Nanobody variants against a response regulator receiver domain

The binder covers a surface formed by two helices and their neighboring loops, where exposed hydrophobic side chains lie beside a polar, positively charged edge. The target is a response regulator receiver domain-containing protein from Alphaproteobacteria, and the binder is a nanobody. All structures and outcomes here are predictions about the interface, and no experiment supports them.

Target sequence: MSANLISIVDDDEVAREAVVGLVRALGFTAAAFRGAAEFLNSDCLLRTDCLIADMQMPGMTGFQLYRHLVAAGQSIPTILVTAYPDEAVRAFALSAGVRCYLAKPLEPDALLGCIRSALVNPTEGRI

Starting nanobody: DVQLVESGGGLVQPGGSLRLSCAASGFTSSFDMMGWFRQAPGKEREFIGSIDLRSGYTFYAVSEKGRFTISRDNSKNTLYLQMNSLRPEDTAVYYCAALELPTENPPLFYWGQGTLVTVSS

Residues are numbered sequentially along each chain, not by an antibody scheme. In the starting model, binder residues M33, F37, F47, L99 and F109 gather around target F92, while binder D32 and D52 form salt bridges with target R67. Each variant makes one swap in the current lead, the best design so far, which at first is the starting nanobody.

P107S, in CDR3, is predicted to bind more weakly than the starting design. The proline rests against target V89, whereas the serine variant cannot be placed reliably on the target. Serine is more polar and more flexible, so it may give up both a hydrophobic contact and some of the loop's shape.

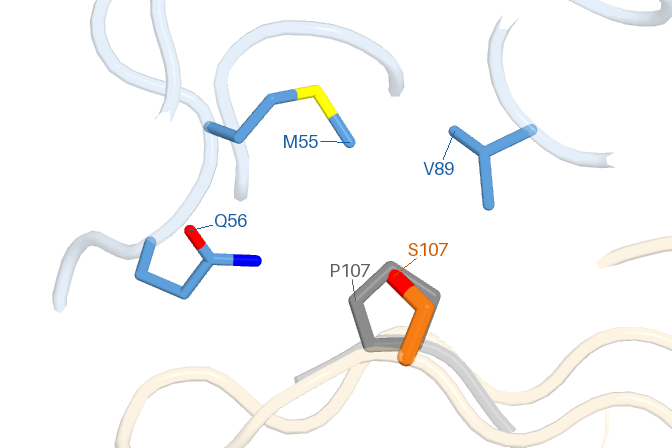
P107S beside target M55, Q56 and V89, with the old side chain in gray, the new one in orange and target residues in blue. Dashes in these pictures mark polar contacts in a single prediction; the text goes by what most predictions agree on, which may be fewer bonds.

With D52E, in CDR2, the nanobody is predicted to bind more weakly. Glutamate keeps the salt bridge to target R67 and also lies against that side chain, but binder D32 loses its own salt bridge, backbone hydrogen bond and packing with R67. The longer acid seems to disturb the way the two binder residues share the arginine.

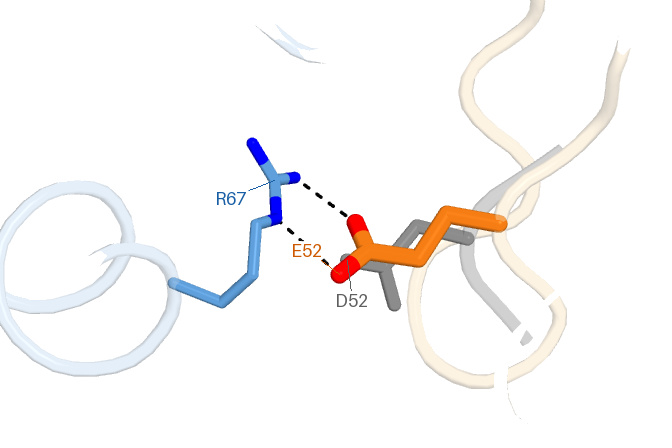
D52E shown with target R67.

The CDR3 swap P106W weakens predicted binding. Proline contacts target Y84, and tryptophan reaches both Y84 and Q56. Elsewhere, binder D32 loses its hydrogen bond to target Q64, binder L99 leaves target F63, and the backbone hydrogen bond between binder T103 and target M57 disappears. Accommodating the large ring may cost more than its added contact returns.

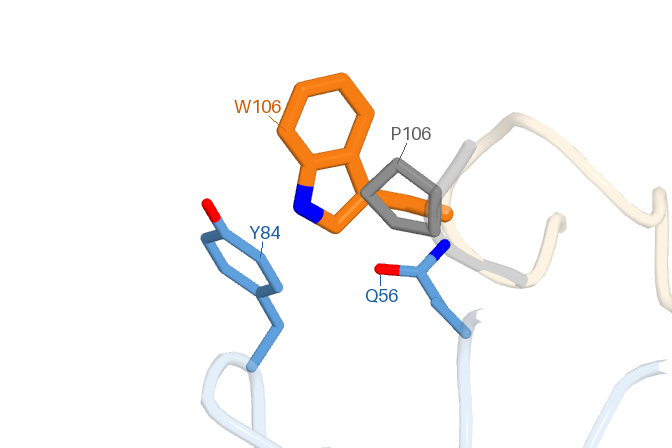
P106W next to target Q56 and Y84.

F59T, in CDR2, is expected to bind more weakly. The phenylalanine lies across target S95 and A96. Threonine stays against S95 and hydrogen bonds to its backbone, but no longer reaches A96. Binder D32, L99 and T103 also lose contacts with target Q64, F63 and P58, respectively, and the new hydrogen bond apparently does not compensate.

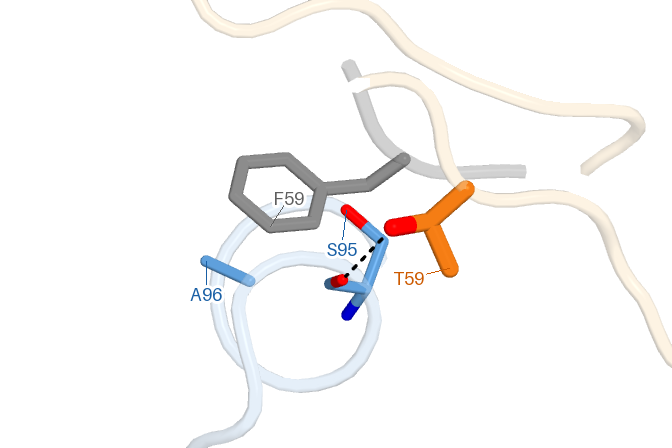
F59T with target S95 and A96.

For P106A, the prediction is weaker binding than the current lead. Alanine removes the ring that meets target Y84, and the model finds no dependable arrangement for the complex. Since both a small and a large replacement fall short, proline's restraint on the backbone may matter more here than side-chain size.

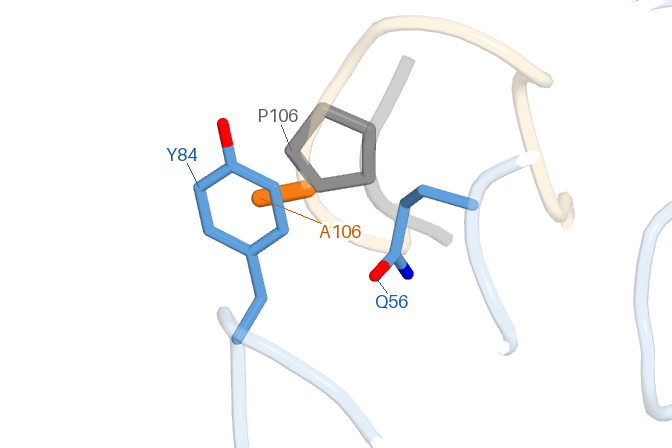
P106A near target Q56 and Y84.

F59I is predicted to bind much more weakly. The aromatic ring over target S95 and A96 gives way to a branched aliphatic group, and the binding mode becomes uncertain. Hydrophobicity alone appears insufficient. Isoleucine and threonine both branch close to the backbone and may fit this helix surface less well than a flat ring does.

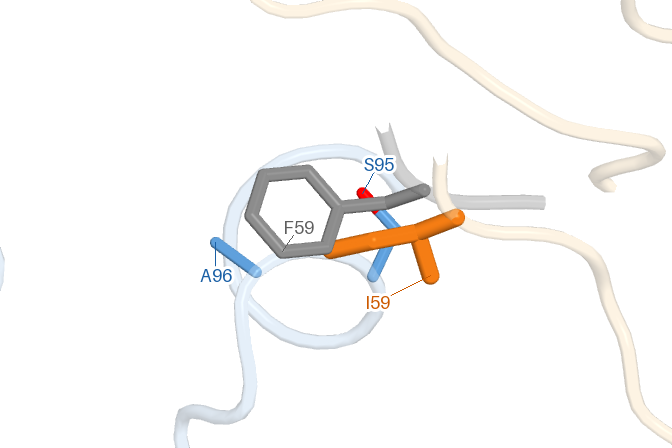
F59I alongside target S95 and A96.

Introducing G35D in CDR1 makes predicted binding much weaker. Glycine only grazes target F92, and the aspartate variant has no trustworthy docked structure. A likely reading is that the absence of a side chain leaves room for the target's ring, while aspartate crowds it and brings a charge into nonpolar surroundings.

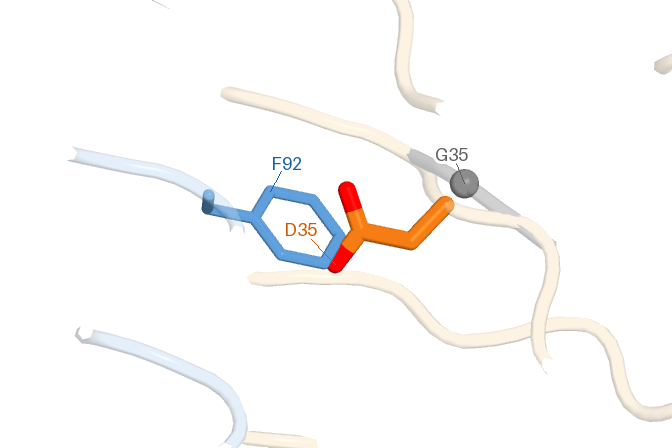
G35D laid onto the earlier design's pose, with target F92.

The L99Y variant, changed in CDR3, is also predicted to bind much more weakly. Leucine touches both F63 and F92 of the target, at the center of the hydrophobic patch. With tyrosine the complex is too uncertain to assign contacts, but its longer, rigid ring and polar hydroxyl could be hard to bury there.

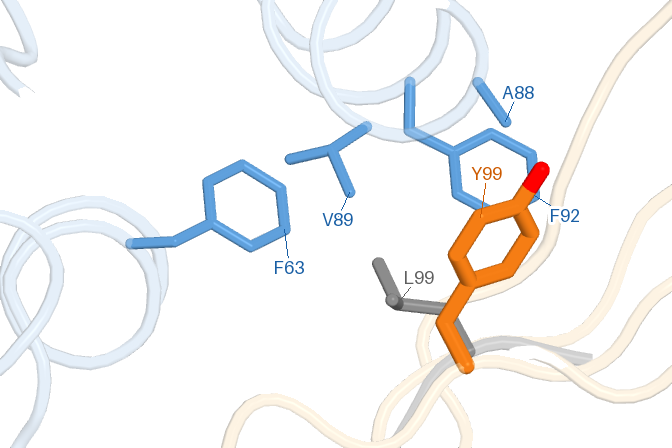
L99Y among target F63, A88, V89 and F92.

P106N is computed to bind more weakly. The proline against target Y84 becomes a polar amide, and no reliable placement emerges. Tryptophan, alanine and asparagine differ widely yet all do worse, which supports the idea that proline helps hold this part of CDR3 in a useful shape.

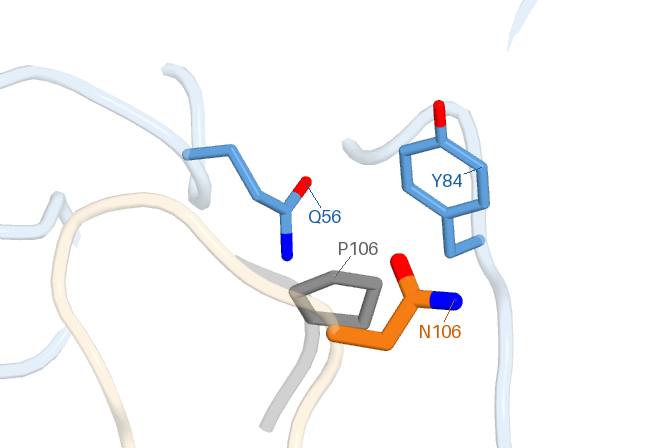
P106N with target Q56 and Y84.

With D52W, predicted binding is much weaker. Tryptophan cannot replace the aspartate's salt bridge to target R67, and the nanobody's position on the target is left unresolved. Aromatic rings can stack with arginine, but this site may lack the room for one, or may need a polar partner.

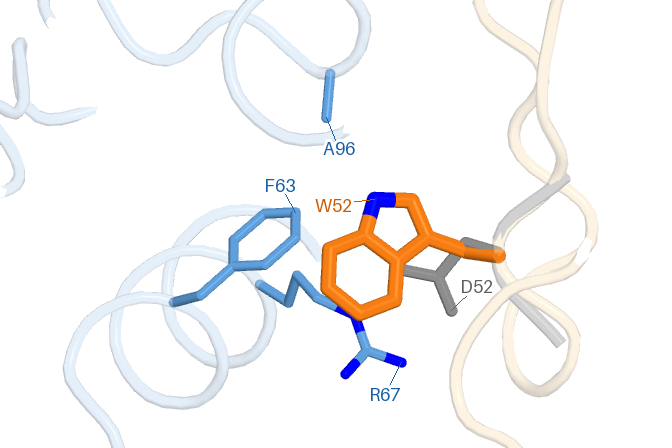
D52W overlaid on the earlier design's pose, with target F63, R67 and A96.

F109L, in CDR3, is predicted to bind much more tightly and becomes the current lead. Leucine contacts the same target residues as phenylalanine: A88, V89 and F92. The differences lie around it, where binder A97 now meets target F92 and binder P107 meets target M55. In exchange, binder F47 leaves F92, and the hydrogen bonds from binder D32 to target Q64 and from binder T103 to target M57 are lost. The smaller side chain may let the nanobody settle better onto the hydrophobic patch, though the contacts alone do not explain the size of the gain.

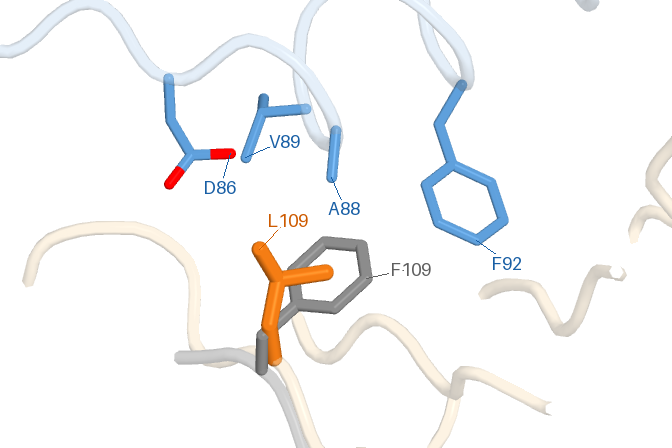
F109L beside target D86, A88, V89 and F92.

Adding the CDR3 swap T103R leaves predicted binding about the same as the F109L lead, so it is not kept. Threonine and arginine both lie against target G59, in a loop. Binder P102 gains a backbone hydrogen bond to target Q64 as binder D32 loses one to target R67. The position seems tolerant of extra length and charge.

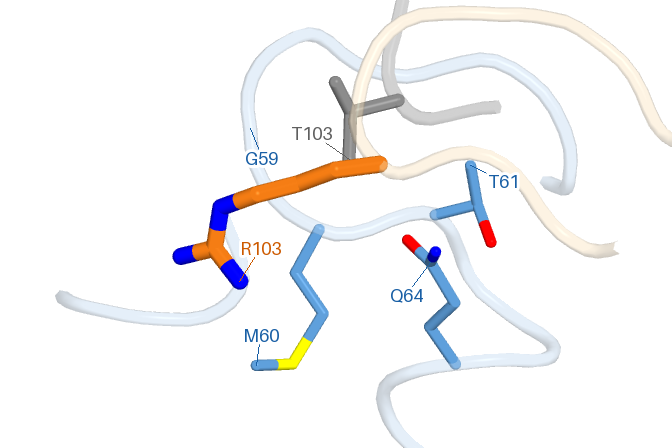
T103R near target G59, M60, T61 and Q64.

L99I is predicted to bind about as tightly as the current lead, and leucine stays. Isoleucine keeps the contact with target F92 and trades target F63 for V89. Binder E104 picks up target G59, while binder D32 loses its backbone hydrogen bond to target R67. Set against the tyrosine result, this suggests that the site accepts aliphatic side chains of about leucine's size.

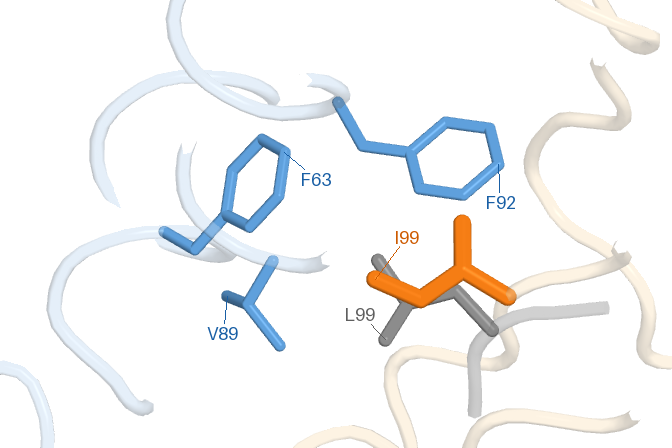
L99I with target F63, V89 and F92.

Y57I, in CDR2, makes no clear difference to predicted binding and is not carried forward. In the current lead the tyrosine touches I127, the last residue of the target chain. Isoleucine has no consistent partner, and binder P107 loses its contact with target M55. Neither lost contact appears to contribute much.

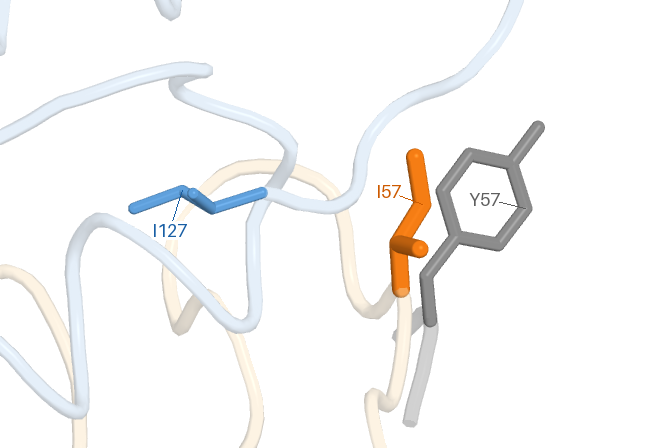
Y57I shown with target I127.

With D52Q, the nanobody is predicted to bind more tightly, and the swap joins F109L in the current lead. The salt bridge to target R67 becomes a hydrogen bond, and the glutamine also lies against the arginine. Binder D32 keeps its salt bridge to R67 but loses its packing and backbone hydrogen bond there, and binder L101 loses packing against target Q64. With D32 already supplying a countercharge, a neutral amide may engage R67 without putting a second negative charge close by.

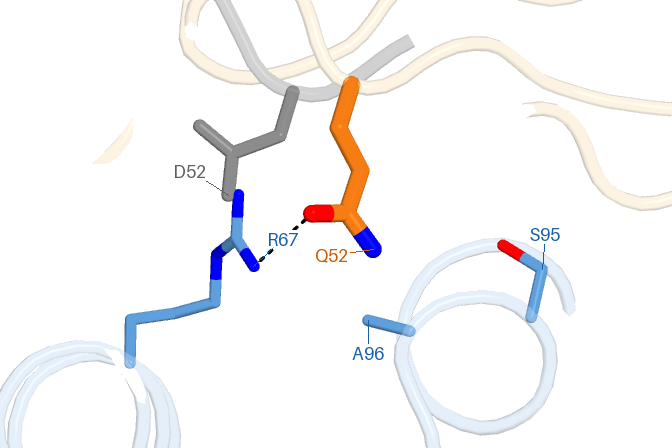
D52Q beside target R67, S95 and A96.

Q52E is predicted to bind more weakly than this new lead, so glutamine is retained. Glutamate still lies against target R67 and turns the hydrogen bond back into a salt bridge. Binder M33 gains target F63 and binder F59 gains target A96, while binder L99 loses F63. The two side chains are nearly identical in shape, so the result points to a preference for the amide over the acid, and suggests that length alone does not explain the D52Q gain.

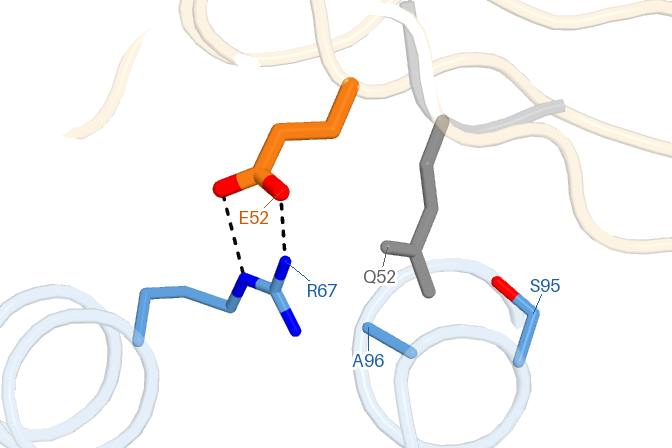
Q52E with target R67, S95 and A96.

For M34E, in CDR1, predicted binding is essentially unchanged, and methionine stays. Either side chain makes only marginal contact with target F92. This position usually points into the nanobody's own core, which could explain the indifference of the interface. The result does not show that the fold would tolerate a buried charge.

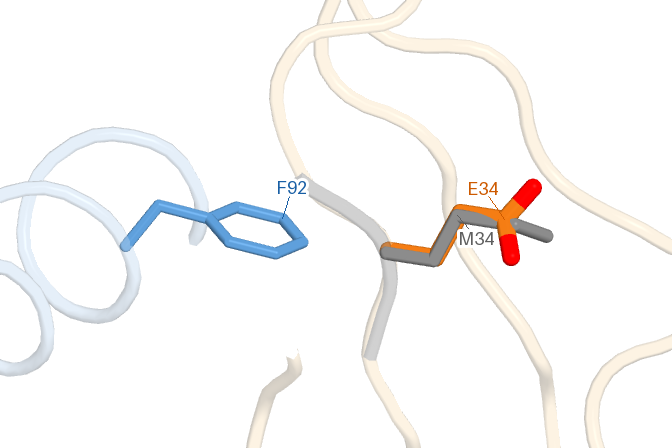
M34E near target F92.

L109Y is predicted to bind much more weakly than the current lead. Leucine fits against target A88, V89 and F92, whereas the tyrosine variant yields no convincing complex. Leucine outperforms both aromatic residues tried here, which suggests limited space, and tyrosine may pay a further price for bringing a hydroxyl to a nonpolar surface.

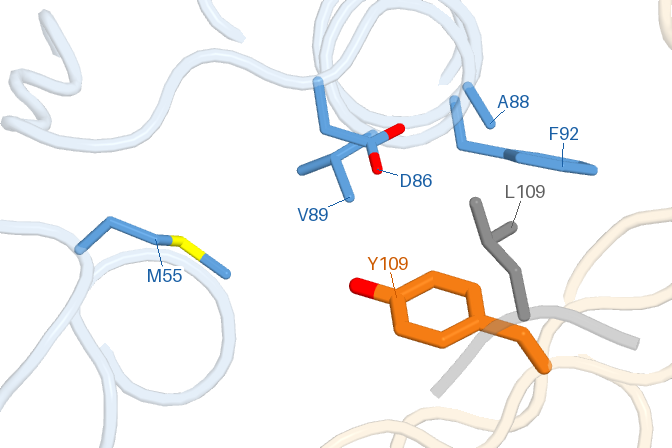
L109Y among target M55, D86, A88, V89 and F92.

The best design overall is D52Q/F109L. It is predicted to bind much more tightly than the starting nanobody, and its interface is modelled with confidence.

Final sequence: DVQLVESGGGLVQPGGSLRLSCAASGFTSSFDMMGWFRQAPGKEREFIGSIQLRSGYTFYAVSEKGRFTISRDNSKNTLYLQMNSLRPEDTAVYYCAALELPTENPPLLYWGQGTLVTVSS

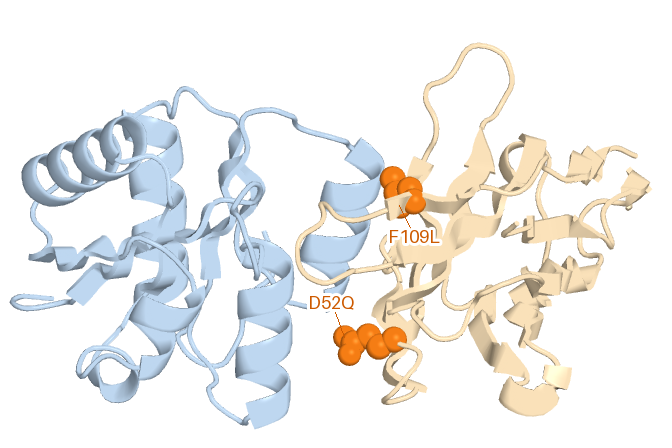
The whole final complex, with the target in pale blue, the binder in pale orange and the changed side chains, Q52 and L109, as orange spheres.

The predictions favor a binder that fits closely around target F92 and its hydrophobic neighbors. Binder M33, F37, S50, A97, L99 and L109 surround that ring, while framework residues F47 and W111 extend the cover to target A91 and A88. Medium-sized aliphatic side chains do best at the two positions varied in this cluster: leucine at binder 109, and leucine or isoleucine at 99. Tyrosine at either is strongly disfavored, as is aspartate in place of binder G35.

At the polar edge, the favored partners for target R67 are an acid at binder 32 and a neutral glutamine at 52. A second acid at 52 does less well, and tryptophan does very poorly. Binder S50 hydrogen bonds to target S95, and the CDR3 backbone at L101 and P102 hydrogen bonds to target Q64, although no swap tests these residues or D32 directly.

The models also favor keeping the flat ring of binder F59 over target S95, rather than a side chain branched near the backbone, and keeping the prolines at binder 106 and 107, probably for the shape of the loop. Binder positions 34, 57 and 103 each accept the one swap tried, without a predicted gain.